Mutations in an antibody Fv against a DUF6194 domain-containing protein

The target is a DUF6194 domain-containing protein from Actinomycetes.

Target sequence: MTMAEITGFVADLDGVLTVRPGPDDGSPEISWGDTYFFYAPDGAVPTATQPFATLVTKNHPGDELSRLDRPDTFRLNVGAGRDAFAAATGRAPREAVPDDDTTDPGAVDTLIAHPVYGSLGWLAVVDPGPRTERAVRELLRTAHHLARARHERRAHTAPSGVITDR

Starting binder, with VH and VL each numbered sequentially: VH: EVQLVQSGAEVKKPGSSVKVSCKASGGTFKNYAISWVRQAPGQGLEWMGAIIPGDDATNYAQKFQGRVTITADESTSTAYMELSSLRSEDTAVYYCARGREFPHPLEYWGQGTLVTVSS VL: NFMLTQPHSVSESPGKTVTISCTRSSGSILLAGVQWYQQRPGSAPTTVIYEANKRASGVPDRFSGSIDSSSNSASLTISGLKTEDEADYYCQSTEIGYFEFVFGGGTKLTVL

The two are predicted to dock like this:
Amino acid sequence: MTMAEITGFVADLDGVLTVRPGPDDGSPEISWGDTYFFYAPDGAVPTATQPFATLVTKNHPGDELSRLDRPDTFRLNVGAGRDAFAAATGRAPREAVPDDDTTDPGAVDTLIAHPVYGSLGWLAVVDPGPRTERAVRELLRTAHHLARARHERRAHTAPSGVITDR
Amino acid sequence: EVQLVQSGAEVKKPGSSVKVSCKASGGTFKNYAISWVRQAPGQGLEWMGAIIPGDDATNYAQKFQGRVTITADESTSTAYMELSSLRSEDTAVYYCARGREFPHPLEYWGQGTLVTVSS
Amino acid sequence: NFMLTQPHSVSESPGKTVTISCTRSSGSILLAGVQWYQQRPGSAPTTVIYEANKRASGVPDRFSGSIDSSSNSASLTISGLKTEDEADYYCQSTEIGYFEFVFGGGTKLTVL
């Protein structure tokens, strides 16, 4: 899948705001070419809310194991929750990685734990292709659903600690 | 109303570990992020990491990666922060704080736990 | 990988208005959001502003927050200053796509 195909797929989901930092908007150069997907049904740029999925096109400080500085290389990152993480990796997000794990964080078309944020239940795929296309679509739908649920929960949660949707 | 009550002050030697507890009451414990923030004497606030109880999800600040372990026990509504390989620079007040969800703003703060590292 | 810069101290008389700035070194402060915390001497911090301009429960109307996108900065404004407002104030923001909080260095507010 190309970045354009992923962006088109995600943009068709309900309430998605797609943000692409660039040279004309005052954003830092390191972020140029990246794409952030938010659940933001009002169309307003969210504050204090993380995207549910991202496309990154280069190494960031502390996040270099996927070797994204290769030509025409990108990584899809998806926050699809604990159950999707366990199904993909065989472990819970904060469980130790097995000593015999030989997963290359830079391997293309391979569903992996996010090299930095796997402990938060994030998954990643460098250059998604035929092996991961179906999984990528399912993960993006799951992440979108969870982001929508979080958005609705924030609208109902009182500051006093009132118990909601548990 | 949500309240966070932390364990008492500790005095530690360099090279040892400390484990600070943070008991939550007056609300739902599961699915609300608990963060740990420290403040060295005369200095500002420094975020150390967080956990979302029930989701088996943690995140640590890069500075503390490998030295900090944050855990939660849902049965007692208690979060823990363990910092290992202590140095004199780790002398600080350690706070737990709770948001509505990660990475939501820290809405409720514990009273702080003074950890003193001295030889 | 960004810093939040605050003035080290500000002072003003009771009844007047003070503004505390918070400038983000890289990345959009508007997109990332900003929170403000108050810490009185010897006490734990408390949240006063979240999501740039929303007051936490129990915070008086005289506290307000704003963002200036052109300077990539946020401001905490306290009007009708009272002696009880004397405290340290911290801004906080995050890196989008990287789940870490960053605090500003803090501003000591003196009410003379």

The structures and the effects of each mutation are inferred from computed predictions, not measured.

1. Q: VL F99 in CDR-L3 nestles among target Q50, Y117, L120 and W122, and its backbone hydrogen-bonds to Y117. If you try VL F99→P, what outcome for binding do you anticipate?

A: A large predicted decline. The candidate cannot be placed reliably on the target, so its contacts are unknown. Proline probably cannot fill the space the aromatic ring occupies, and it also constrains the backbone.

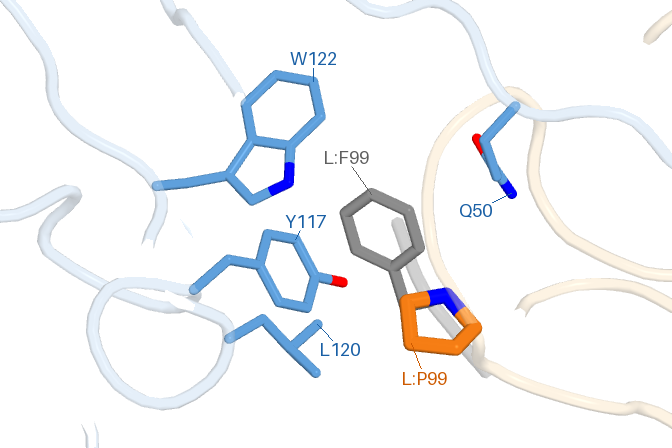
VL F99→P laid onto the earlier design's pose, with the old side chain in gray, the new one in orange, and target Q50, Y117, L120 and W122 in blue. Throughout, dashed lines are the polar contacts of just the one model drawn; some don't hold up in repeat predictions, and the text doesn't count them.

2. Q: VL G97 in CDR-L3 hydrogen-bonds through its backbone to target Q50. What happens to binding when the binder carries VL G97→D?

A: Binding is predicted to deteriorate sharply, and no dependable complex emerges. Glycine may allow a close approach or a backbone turn that is hard to keep with a charged side chain attached.

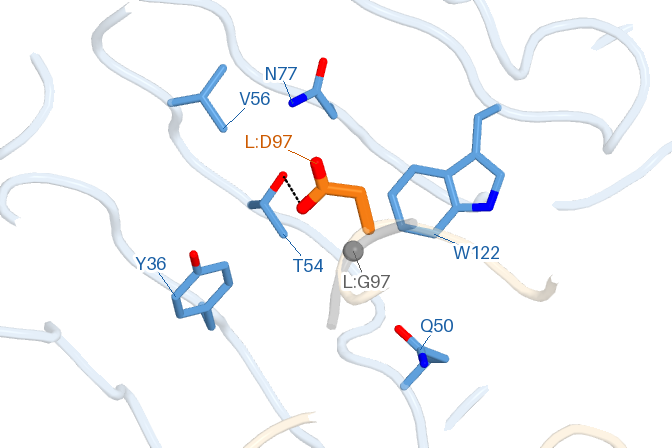
VL G97→D with target Y36, Q50, T54, V56, N77 and W122.

3. Q: VL Y98 in CDR-L3 lies against target H60, D63 and Y117, with a hydrogen bond to D63. Does VL Y98→Q weaken the interaction?

A: Yes, the modelled interaction weakens greatly, leaving the binder's position uncertain. Glutamine can still form hydrogen bonds, which suggests that the main loss is tyrosine's broad, flat ring.

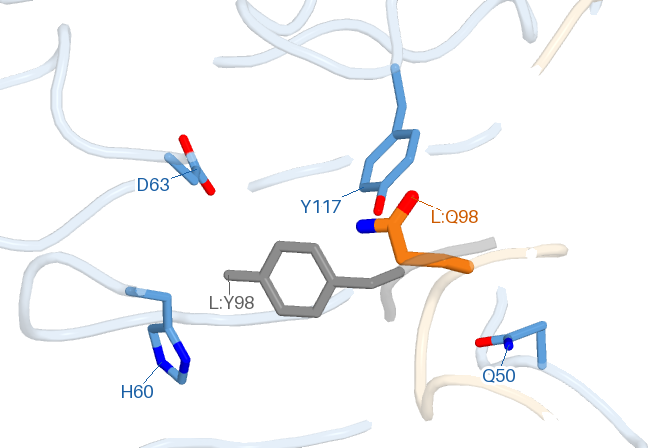
VL Y98→Q laid onto the earlier design's pose, with target Q50, H60, D63 and Y117.

4. Q: The current lead still has VL Y98 against target H60, D63 and Y117. What would you expect from VL Y98→P?

A: A steep decline in predicted binding, with no trustworthy contacts to inspect. As with glutamine, the missing aromatic ring is a likely cause, and proline may also distort CDR-L3.

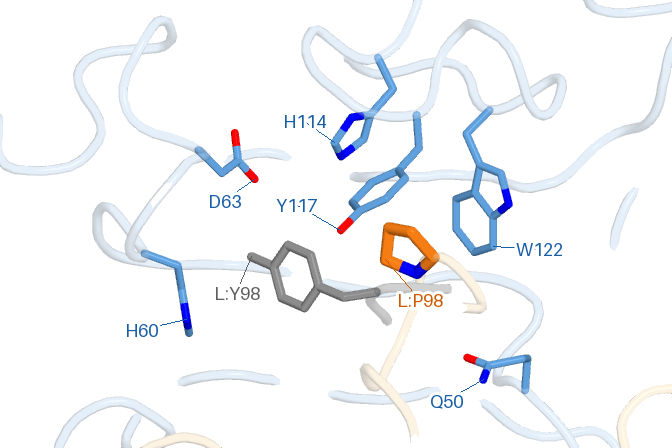
VL Y98→P with target Q50, H60, D63, H114, Y117 and W122.

5. Q: VL I96 in CDR-L3 rests on a hydrophobic patch formed by target Y36, F38 and P51. How does binding respond to VL I96→F?

A: Computed binding deteriorates severely, and the binder finds no convincing placement. Both side chains are hydrophobic, so shape is the likely problem: the larger, rigid ring may not fit where isoleucine does.

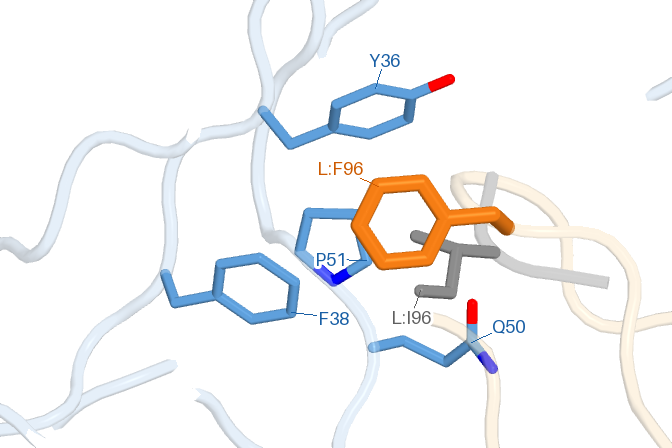
VL I96→F with target Y36, F38, Q50 and P51.

6. Q: VH D56 in CDR-H2 touches target R82 and R94, forming both a salt bridge and a backbone-to-backbone hydrogen bond with R94. Does VH D56→Y weaken the interaction?

A: No, the predicted interaction is essentially unaffected. Tyrosine lies against both arginines but loses the salt bridge and the hydrogen bond. Elsewhere, VH F102 gains a backbone hydrogen bond with target Q50, and VH P103 meets target T49. These gains may offset the losses. The mutation is not kept.

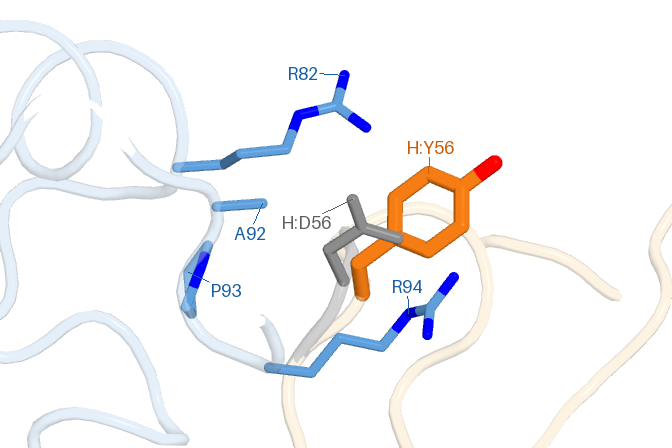
VH D56→Y with target R82, A92, P93 and R94.

7. Q: VL E51 in CDR-L2 sits against target A48. If you try VL E51→D, what outcome do you anticipate?

A: A large decline in modelled binding, with no well-defined bound arrangement. Aspartate keeps the charge but is one carbon shorter, so the reach of the carboxylate may matter. The contact with alanine does not by itself explain so large an effect.

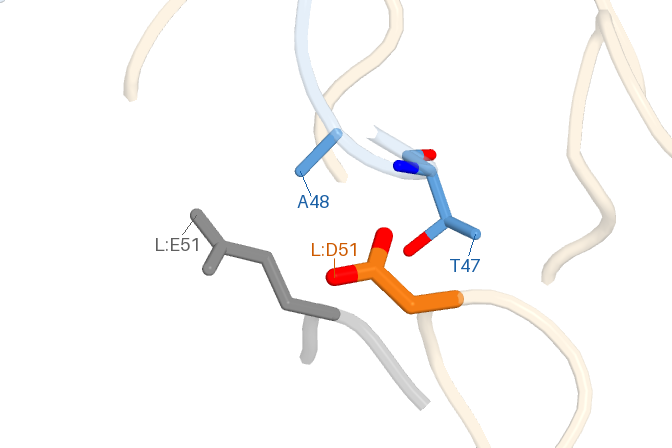
VL E51→D with target T47 and A48.

8. Q: VH A57 in CDR-H2 touches target L120. What happens when the binder carries VH A57→T?

A: Binding is expected to deteriorate greatly, and the complex is too uncertain to interpret. Threonine adds a hydroxyl and a branch next to the backbone, either of which may suit this nonpolar contact poorly. The starting design remains the current lead.

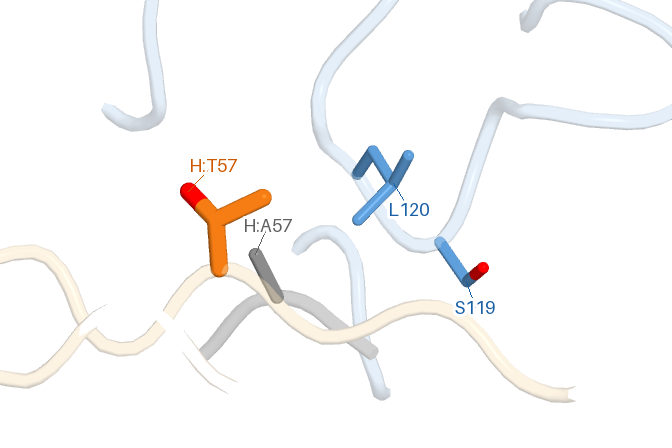
VH A57→T with target S119 and L120.

9. Q: At the same position, where alanine meets target L120, does VH A57→L weaken the interaction?

A: No, the predicted interaction tightens greatly, and this candidate becomes the current lead. Leucine keeps the contact with target L120 and also reaches target P93. Its longer nonpolar side chain, branching farther out than threonine's, probably helps by bridging these two loop residues. Elsewhere, VL S28 gains contact and a backbone hydrogen bond with target G26, VL L31 meets target D25, and VL Y98 lets go of target D63.

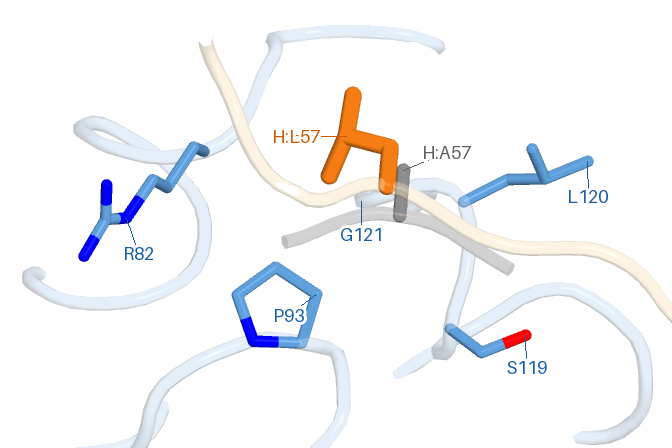
VH A57→L with target R82, P93, S119, L120 and G121.

10. Q: In the current lead, VL E51 in CDR-L2 still touches target A48. What would you expect from VL E51→M?

A: A large predicted decline, and the binder's placement becomes unreliable. Methionine offers length without charge, whereas aspartate offers charge without length. The position may need both, although the contacts reveal no charged partner on the target.

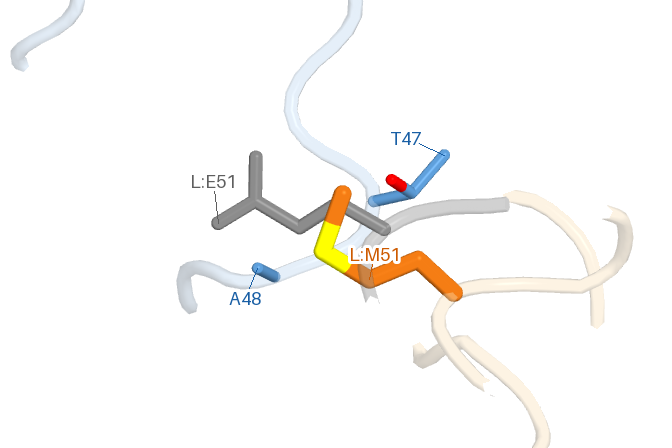
VL E51→M with target T47 and A48.

11. Q: VL F99 in CDR-L3 remains surrounded by target Q50, Y117, L120 and W122, with its backbone hydrogen-bonded to Y117. What happens to binding with VL F99→V?

A: Modelled binding deteriorates sharply, and no credible complex is found. Valine is hydrophobic and lacks proline's ring constraint, so the two results together point to a need for the large aromatic side chain.

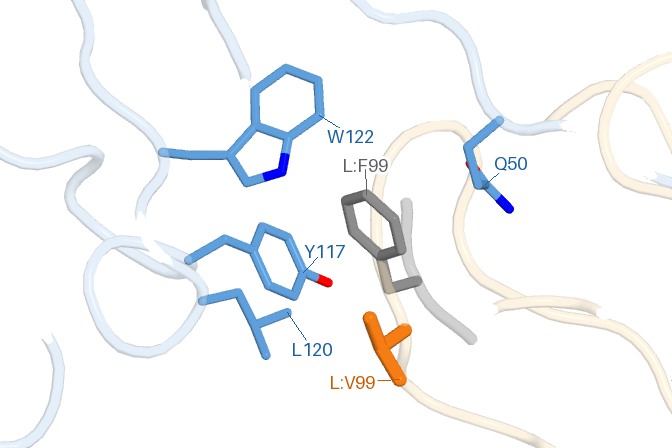
VL F99→V with target Q50, Y117, L120 and W122.

12. Q: VH E101 in CDR-H3 leans on target R150 and forms salt bridges with target R150 and R154, both in a helical stretch. Does VH E101→M weaken the interaction?

A: Yes, it weakens the predicted interaction, so the current lead stands. Methionine makes no lasting contact with the target, and the binder shifts. VH F102 meets target Q50, VH P103 meets target A48, and VL N1 forms a backbone hydrogen bond with target P61, while VL S28 and L31 part from target G26 and D25. Removing the negative charge probably releases an anchor on the arginine-rich helix.

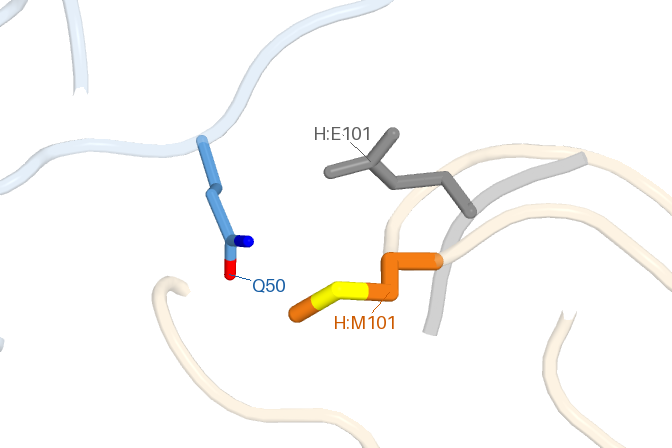
VH E101→M with target Q50, the old binder laid onto the new pose.

13. Q: VH H104 in CDR-H3 rests against target A48. If you try VH H104→P, what outcome do you anticipate?

A: An improvement in predicted binding, and the mutation joins VH A57→L in the current lead. Proline only grazes target A48, and VL L31 loses touch with target D25, so the contacts do not explain the gain. Proline may hold CDR-H3 in a shape that suits the target.

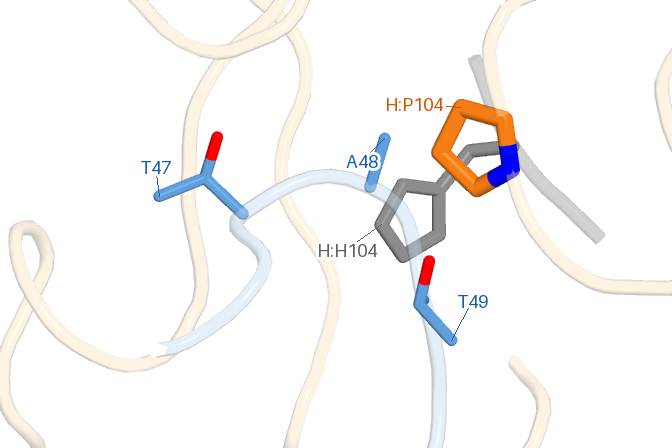
VH H104→P with target T47, A48 and T49.

14. Q: VH P103 in CDR-H3 lies along target T49 and Q50. What happens to binding when the binder carries VH P103→S?

A: Binding is predicted to improve, and the mutation is kept. Serine hydrogen-bonds to the backbone of target A48. In addition, VH R100 gains a hydrogen bond to target T157, VH F102 meets target R150, and framework residue VL V59 meets target I163. A small hydroxyl side chain probably suits the backbone of this target loop, though the other new contacts may contribute.

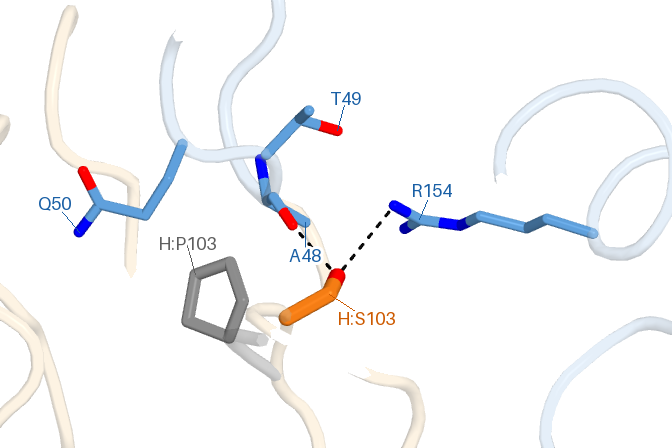
VH P103→S with target A48, T49, Q50 and R154.

Candidate 14 is the best design overall, carrying VH A57→L, H104→P and P103→S. Its interface is modelled with confidence, and it is predicted to bind far better than the starting design.

Final sequence: VH: EVQLVQSGAEVKKPGSSVKVSCKASGGTFKNYAISWVRQAPGQGLEWMGAIIPGDDLTNYAQKFQGRVTITADESTSTAYMELSSLRSEDTAVYYCARGREFSPPLEYWGQGTLVTVSS VL: NFMLTQPHSVSESPGKTVTISCTRSSGSILLAGVQWYQQRPGSAPTTVIYEANKRASGVPDRFSGSIDSSSNSASLTISGLKTEDEADYYCQSTEIGYFEFVFGGGTKLTVL

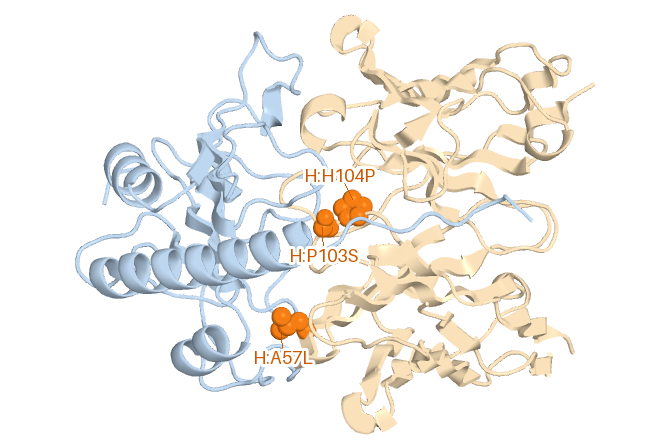
The whole final complex, with the target in pale blue, the binder in pale orange, and the side chains that differ from the start as orange spheres.

For this target, the predictions favor a closely fitted CDR-L3. That means a branched aliphatic side chain at VL 96 against target Y36 and P51, glycine at VL 97 beside target Q50, and aromatic rings at VL 98 and 99 against target H60, Y117, L120 and W122. In CDR-L2 they favor glutamate at VL 51, for reasons the contacts leave unclear.

In VH, they favor leucine at 57 to span target P93 and L120, and an acidic side chain at 101 facing the target's helical arginines. They also favor proline at VH 104 with serine at VH 103, although that serine is only tested alongside the proline. VH 56 is more tolerant, accepting aspartate or tyrosine about equally.

The changes to avoid, according to these predictions, are removing the rings at VL 98 or 99, placing phenylalanine at VL 96 or aspartate at VL 97, shortening or neutralizing VL E51, putting threonine at VH 57, and giving up the charge at VH 101.